Design review of a nanobody against ribonuclease H

The target was ribonuclease H: MKPHQLFTDGGARGNPGPAGAGAILRAPDGTELEAISAYLGEMTNNQAEYRALLLGLQAAIDNDVRELEVCMDSELIVKQMKGEYKVKNPGMKELYQEAKVLVAKFDVINFTHIRREFNSDADLLVNQAIDAHI

The starting nanobody, numbered sequentially along its chain, was: QVQLQESGGGLVQAGGSLRLSCAASGRITDNLLFGWFRQAPGKEREFVAAVFWGTGVAYNADSVKGRFTISRDNAKNTVSLQMNSLKPEDTAVYYCAAQVLNTDESGEIDYWGQGTQVTVSS

Modelled complex:
Amino acid sequence: MKPHQLFTDGGARGNPGPAGAGAILRAPDGTELEAISAYLGEMTNNQAEYRALLLGLQAAIDNDVRELEVCMDSELIVKQMKGEYKVKNPGMKELYQEAKVLVAKFDVINFTHIRREFNSDADLLVNQAIDAHI
Amino acid sequence: QVQLQESGGGLVQAGGSLRLSCAASGRITDNLLFGWFRQAPGKEREFVAAVFWGTGVAYNADSVKGRFTISRDNAKNTVSLQMNSLKPEDTAVYYCAAQVLNTDESGEIDYWGQGTQVTVSS
């Protein structure tokens, strides 16, 4: 059976700067189940990426998703979540640990790095969140 | 290592349908993500739809939701885009593209076709 898909993106205008999160949860047939566009306040790009991931994972859990494919255009975070890179930054380490708690709630979860062009709908949600705030 | 060639473009009346095909050759493996992108004159290139080669899992941009369907045919090494309920604003050059998954190479899409023109008349 094909998994649900979660697409997340986070970004800041400045590093740090005003930041936003975008997340899109899709059913296995590609149907959009939920879209999140959230202003995050001031933070770094990588912090925003993790915040977007946390929001998306919680949305999947709230939709009773048990098998999930997570697609992100942040290679760093994908590799950190796959255990291929160590998380050294204390602020990011806290977010990483929160993400691991949520990951543990799934029966099957995988992380895939996709190019940002393939993630344009999530990127739009980030920009919409920041633009709506200013 | 992967070559992409689009076909099926043309002139169609609004409300009509058209099916684009992307022939892939070279090293076609399960770790490819294929997509369709389009660029209208004076506009930036935009994402249309994508399909994972290995699983057949697909998704669309919101702008074409409910009207366009991407699919792949493993036997023919083709990726297709069925375009229904076409509108004049769908007029663009459509490009097939592919990303190699599970690599740390460049941050850009790895392979692009040369494009096929779709023109929707009112």

All structures and binding effects described here were inferred by computation, and none was observed in an experiment.

The first step changed the binder's tyrosine 59 to leucine and serine 106 to alanine. Tyr59, in CDR2, lay against the target's Phe7 and Arg26 and hydrogen-bonded to its Phe118 backbone, while Ser106, in CDR3, had no lasting contact. After these changes, the binder was predicted to bind far more loosely. No reliable pose emerged. Leucine lacks both ring and hydroxyl, making position 59 the likelier cause.

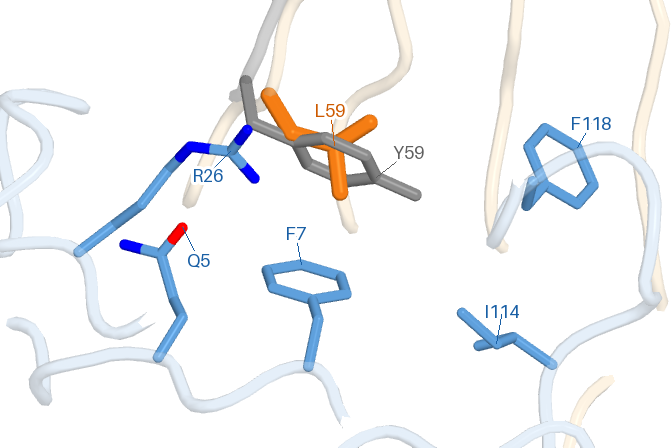
Tyrosine 59 to leucine near the target's Phe7, Arg26 and Phe118, with the old side chain gray, the new one orange and target residues blue. Only one of the repeated predictions is pictured each time, with dashes for its possible hydrogen bonds; the text follows the consensus of the predictions, so the two can differ.

The second step changed tyrosine 59 to phenylalanine, leucine 101 to threonine and serine 106 to asparagine. Of the CDR3 pair, only Leu101 had a steady partner, the target's Thr112. This variant was predicted to be far looser than the running best, still the starting design. Thr101 kept its partner and Asn106 grazed the target's Glu75. Phe59 retained the target's Phe7 but lost Arg26 and the hydrogen bond, suggesting that the hydroxyl mattered.

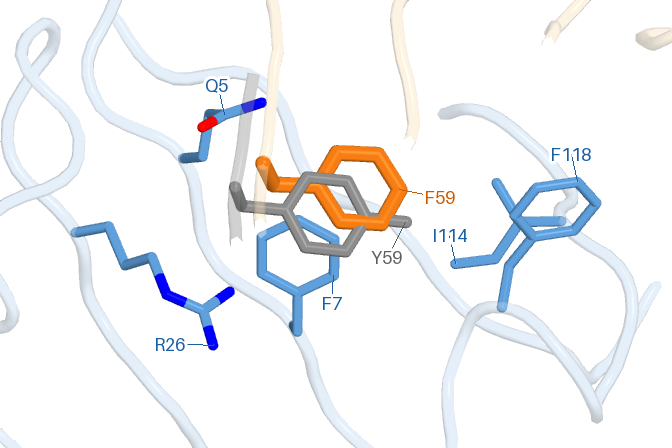
Tyrosine 59 to phenylalanine, with the target's Phe7, Arg26 and Phe118.

The third step changed leucine 33 to phenylalanine and tyrosine 59 to valine. Leu33, in CDR1, rested on the target's Ile114 and Phe118, and Tyr59 bonded to the latter's backbone. If these changes went ahead, the running best was expected to remain by far the better binder. The variant could not be placed with confidence. A ring at 33 may have crowded the hydrophobic patch, and valine could not replace tyrosine's reach or hydroxyl.

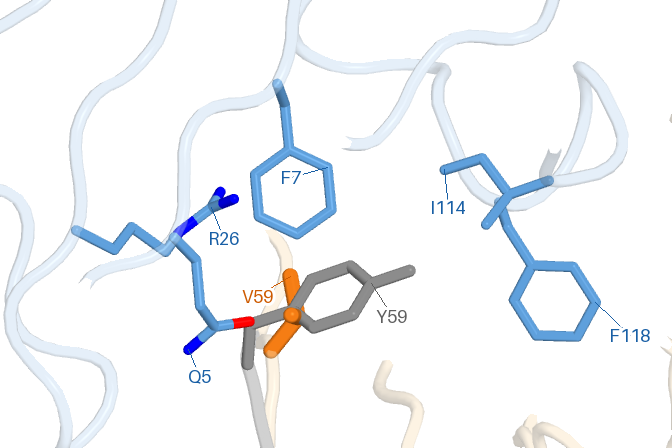
Tyrosine 59 to valine, overlaid on the earlier pose, with the target's Phe7, Arg26 and Phe118.

The fourth step changed glycine 35 to arginine and alanine 58 to glutamine. Gly35, in CDR1, just reached the target's Phe118, and Ala58, in CDR2, brushed its Gln5 and Gly30. Were the binder to take on both, the predicted result would be a large loss of binding. No dependable complex was modelled. A long, charged side chain at 35 probably fitted poorly beside the target's ring, although Gln58 may have contributed.

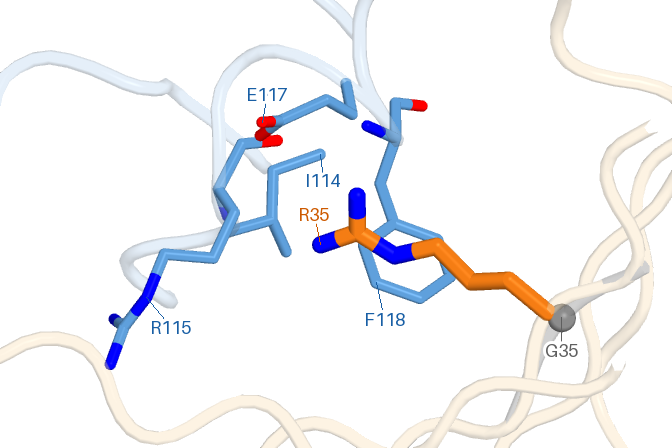
Glycine 35 to arginine, overlaid on the earlier pose, with the target's Ile114, Arg115, Glu117 and Phe118.

The fifth step changed threonine 103 to lysine, glutamate 105 to glycine and glutamate 108 to glycine, all in CDR3. Thr103 grazed the target's Glu75 and Arg115, Glu105 grazed that arginine, and Glu108 hydrogen-bonded to it through the backbone. When these were introduced, the modelled complex was tighter, and the variant became the running best.

Gly108 kept its bond, Gly105 made backbone hydrogen bonds to the target's Glu75 and Arg115, and Lys103 made only light contact. Elsewhere, the binder's Asn102 bonded to the target's His113 backbone, while the binder's Asp110 lost its salt bridge to Arg115. Less negative charge near the target's glutamates and a more pliable loop may both have helped, but no single change could be credited.

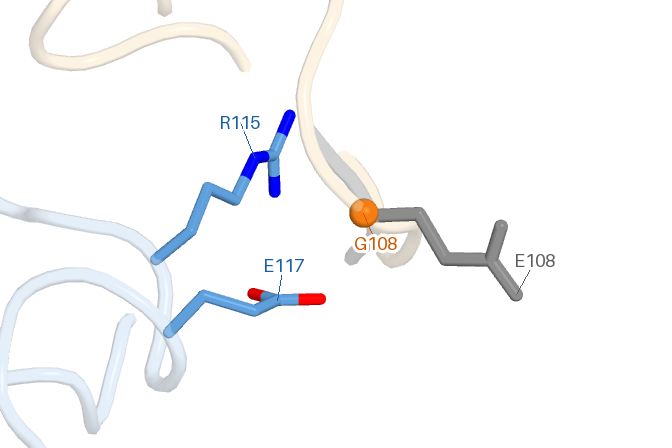
Glutamate 108 to glycine, with the target's Arg115 and Glu117.

The sixth step changed phenylalanine 34 to isoleucine in CDR1 and alanine 50 to glutamine in CDR2. Ala50 sat against the target's Phe118, which Phe34 only skimmed. With these changes, the binder was predicted to hold the target far less firmly. Both contacts persisted and the binder's Asp110 regained its salt bridge, but its Asp62 lost a backbone hydrogen bond to the target's Asp121 and lay near that like charge. Glutamine may have been too large and polar beside the ring, or Ile34 may have unsettled the fold.

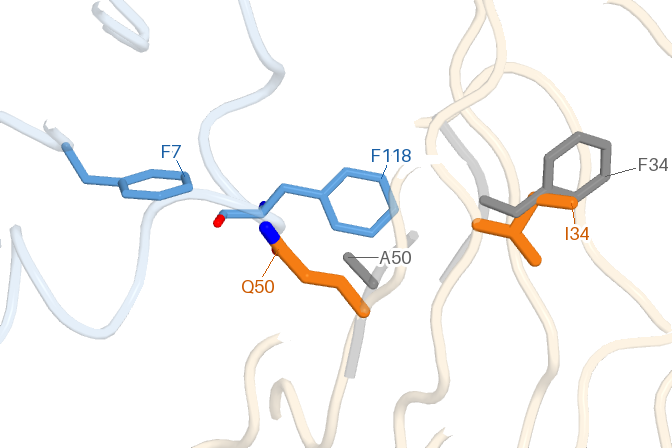
Alanine 50 to glutamine and phenylalanine 34 to isoleucine, with the target's Phe7 and Phe118.

The seventh step changed leucine 101 to phenylalanine and glycine 105 to arginine. Leu101 leaned on the target's Thr112, and Gly105 had backbone bonds to its Glu75 and Arg115. Afterward, the binder was expected to bind more loosely. Phe101 kept its contact, but Arg105 lost both bonds, and the binder's Gln99 lost its bond to the target's His113 backbone. New CDR2 contacts evidently did not compensate. The loop may have needed a backbone shape that glycine adopts most easily.

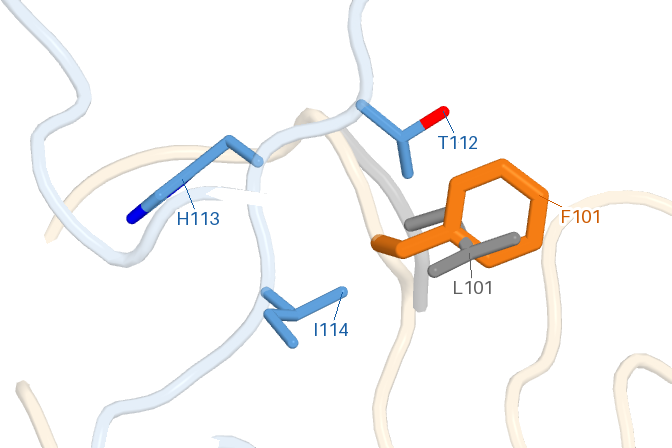
Leucine 101 to phenylalanine, with the target's Thr112, His113 and Ile114.

The eighth step changed leucine 33 to isoleucine and glycine 35 to phenylalanine. Leu33 covered the target's Ile114 and Phe118, and Gly35 lay at the edge of that ring. The variant was predicted to be far looser than the running best. Its position on the target was uncertain. As with arginine earlier, bulk at 35 may have filled space that the target needed, though the different branching of Ile33 could also have hurt.

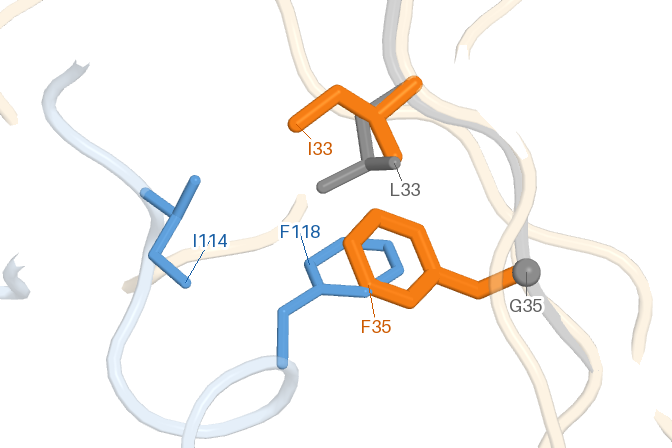
Leucine 33 to isoleucine and glycine 35 to phenylalanine, overlaid on the earlier pose, with the target's Ile114 and Phe118.

The ninth step changed valine 100 to aspartate and glycine 107 to threonine in CDR3. Val100 had no consistent partner, and Gly107 brushed the target's Arg115. If both went ahead, the running best was expected to be outperformed, so they were carried forward. Each new residue only grazed the arginine, but the binder's Asp110 recovered its salt bridge to it, while Asn102 lost its hydrogen bond. Extra negative charge near the arginine or a steadier loop might explain the gain, which the direct contacts did not.

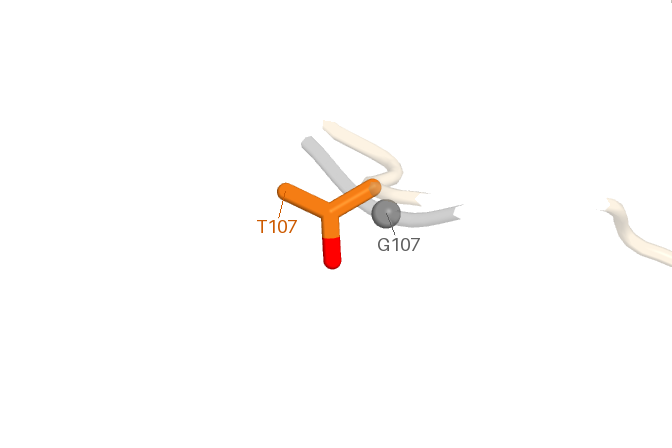
Glycine 107 to threonine, with no target residue near enough to be drawn.

The tenth step changed tyrosine 59 to glycine and glycine 105 to leucine. Tyr59 still joined the target's Phe7, Arg26 and Phe118, and the Gly105 backbone bonded to its Glu75. Were the binder to adopt this pair, a large loss of binding was predicted. No trustworthy pose was found. Removing the tyrosine side chain while restricting CDR3 probably weakened separate parts of the interface at once.

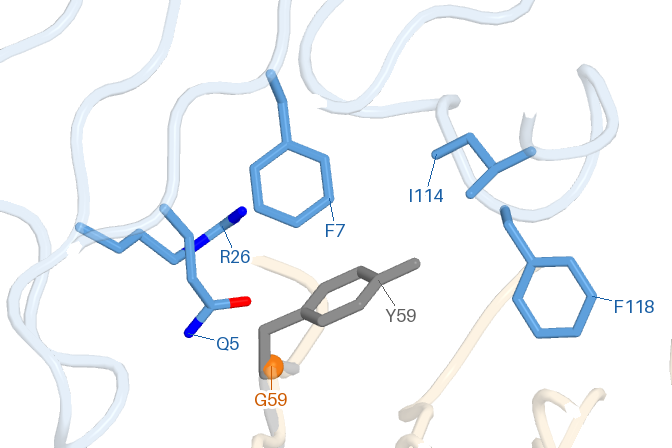
Tyrosine 59 to glycine, overlaid on the earlier pose, with the target's Phe7, Arg26 and Phe118.

The eleventh step changed leucine 33 to isoleucine, alanine 58 to valine and tyrosine 59 to asparagine. Leu33 and Tyr59 both met the target's Phe118, and Ala58 now had a backbone hydrogen bond to its Gln5. When these were introduced, the predicted complex was much weaker. Its arrangement remained unresolved. Asparagine can form hydrogen bonds but was probably too short to replace tyrosine, and the other changes may have added to the loss.

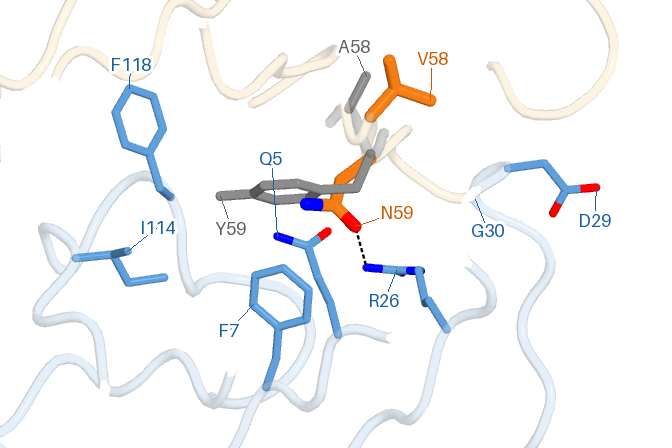
Tyrosine 59 to asparagine and alanine 58 to valine, with the target's Gln5, Phe7, Arg26 and Phe118.

The twelfth step changed valine 57 to isoleucine in CDR2 and glutamine 99 to asparagine in CDR3. Val57 touched the target's Lys2 and Gln5. Gln99 bonded to the target's His113 and Arg115 backbone and lay against Ile114, Arg115 and Phe118. With these changes, the binder was predicted to hold the target about as firmly, and the running best stayed.

The shorter Asn99 lost its hydrogen bonds and the target's Ile114. Ile57 additionally reached the target's Pro3, and the binder's Phe52 and Asp104 gained contacts, so gains and losses may have cancelled.

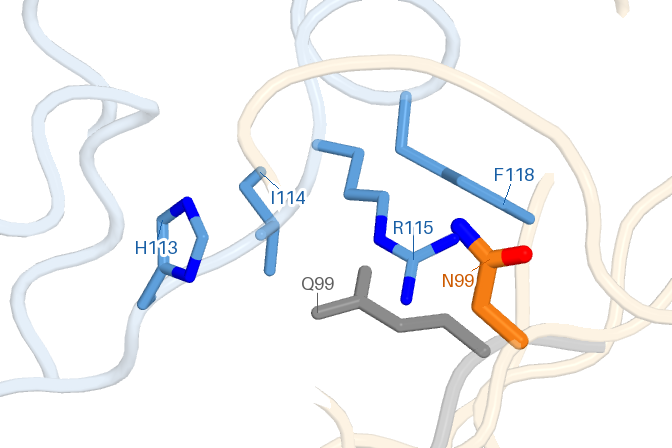
Glutamine 99 to asparagine, with the target's His113, Ile114, Arg115 and Phe118.

The thirteenth step changed glycine 56 to leucine and aspartate 100 to glutamate. Gly56, in CDR2, had a backbone hydrogen bond to the target's Lys2, and Asp100 skimmed its Arg115. After this pair, the binder was predicted to bind more loosely. Glu100 gained a backbone bond to the arginine, but Leu56 kept only faint contact with the lysine. Leucine may have disfavored a turn that glycine allowed.

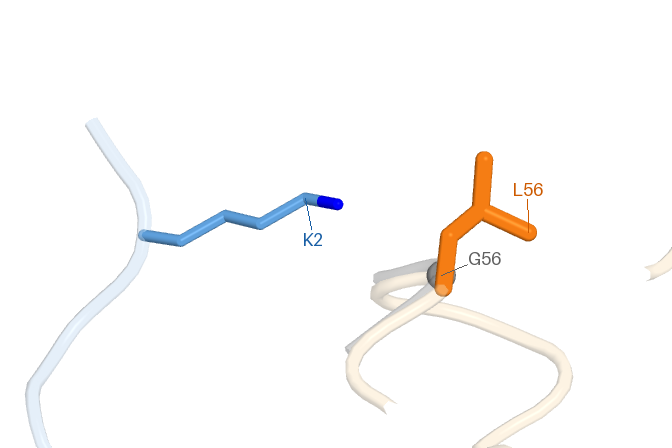
Glycine 56 to leucine, with the target's Lys2.

The fourteenth step changed phenylalanine 52 to leucine, aspartate 100 to alanine and glycine 105 to glutamate. Phe52, in CDR2, lightly touched the target's Gln5, Cys71 and Thr112, Asp100 lay by its Arg115, and Gly105 bonded to its Glu75. This variant was computed to be far looser than the running best. It had no convincing pose. It partly reversed earlier accepted changes and may have restored repulsion with the target's Glu75, but the starting design had tolerated Glu105, so that was unlikely to be the whole cause.

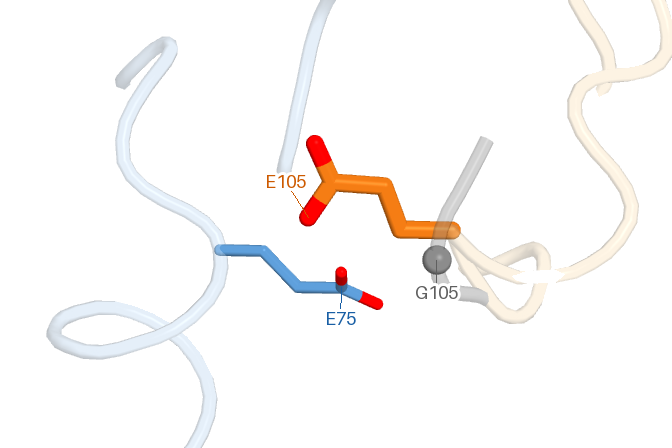
Glycine 105 to glutamate, with the target's Glu75.

The fifteenth step changed valine 57 to phenylalanine and isoleucine 109 to valine. Val57 met the target's Lys2 and Gln5, while Ile109, in CDR3, lay along its Arg115, Glu117 and Phe118. If these went ahead, the running best was expected to be surpassed as a binder, and both were kept.

Phe57 left the target's Lys2 and spread across Gln5, Phe7, Arg26, Pro28 and Gly30. Val109 retained only the target's Glu117, and the binder's Lys103 gained a backbone bond to Arg115. A flat ring covering the target's strands and adjoining loop seemed the likeliest source of the gain, although it was not tested alone.

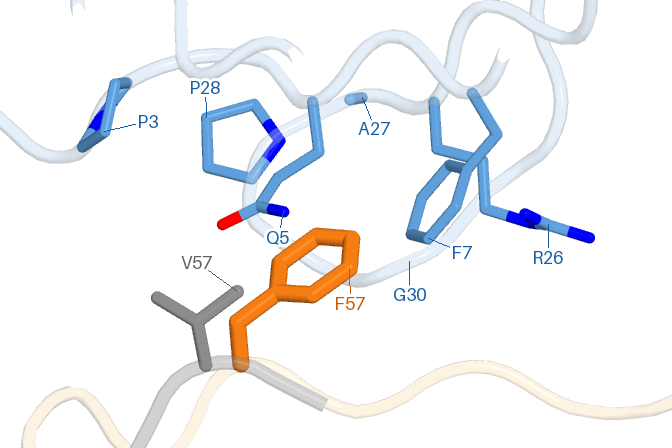
Valine 57 to phenylalanine, with the target's Gln5, Phe7, Arg26, Pro28 and Gly30.

The sixteenth step changed phenylalanine 34 to histidine, phenylalanine 52 to tyrosine and tyrosine 59 to phenylalanine. Phe34 grazed the target's Phe118, Phe52 grazed its Gln5, Cys71 and Ile114, and Tyr59 retained its original contacts. Were the binder to take these on, the expected result would be a large loss of binding. The complex could not be modelled reliably. The missing hydroxyl at 59 was again a suspect, as was added polarity at 34 and 52.

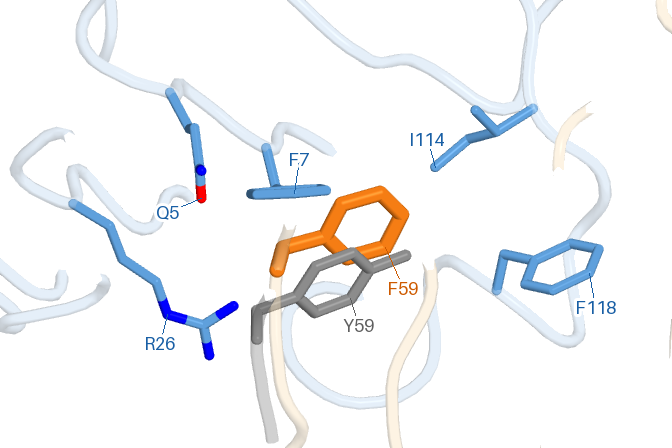
Tyrosine 59 to phenylalanine, with the target's Phe7, Arg26 and Phe118.

The seventeenth step changed aspartate 104 to tyrosine and aspartate 110 to glutamine in CDR3. Asp104 formed a salt bridge with the target's Lys79, despite lying near its Glu75, and Asp110 formed one with its Arg115. When both were introduced, the modelled complex was weaker. Tyr104 lay against the target's Glu75, Lys79 and His113, and Gln110 only brushed the arginine. The added surface contact apparently did not repay the lost charge pairs.

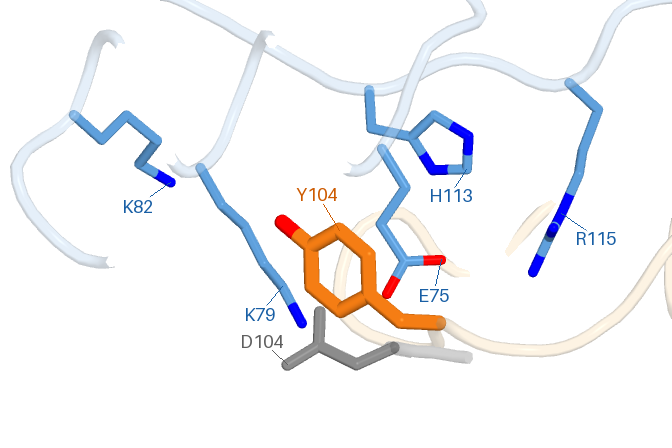
Aspartate 104 to tyrosine, with the target's Glu75, Lys79 and His113.

The overall best design came from the fifteenth step and carried Phe57, Asp100, Lys103, Gly105, Thr107, Gly108 and Val109. It was predicted to bind far better than the start, with a confidently modelled interface.

Its sequence was: QVQLQESGGGLVQAGGSLRLSCAASGRITDNLLFGWFRQAPGKEREFVAAVFWGTGFAYNADSVKGRFTISRDNAKNTVSLQMNSLKPEDTAVYYCAAQDLNKDGSTGVDYWGQGTQVTVSS

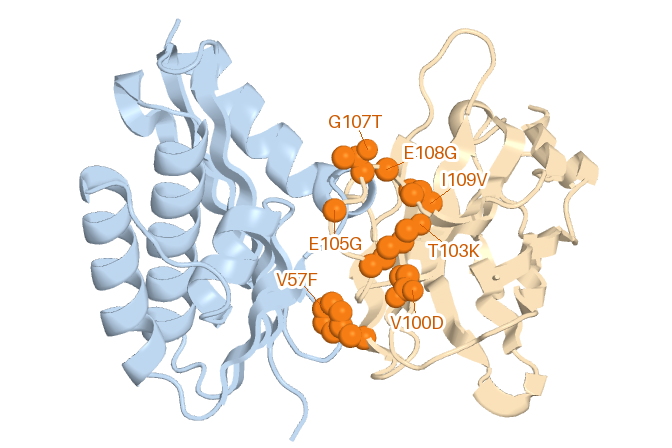
The whole final complex, with the target pale blue, the binder pale orange and side chains differing from the start shown as orange spheres.

The predictions favored a close hydrophobic fit around the target's Phe118, supplied by the binder's Leu33 and Ala50 and its framework residues Phe37 and Phe47, with Gly35 leaving room. They favored tyrosine at 59, whose ring met the target's Phe7 and Arg26 and whose hydroxyl presumably made the bond to the Phe118 backbone. An aromatic residue at 57 suited the neighboring target surface from Gln5 to Pro28.

In CDR3, the predictions favored glycines at 105 and 108, bonding through the backbone to the target's Glu75 and Arg115, and acidic residues at 104 and 110, pairing with its Lys79 and Arg115. The binder's Gln99 bonded to the target's His113 and Arg115 backbone, though a variant with asparagine there fared about as well.

The predictions argued against replacing the binder's Tyr59 or Leu33, enlarging positions 35, 50, 56 or 105, disturbing Phe34 or Phe52, and removing both salt bridges. Every step combined changes, so these preferences remained inferences, with the most repeated support for keeping Tyr59.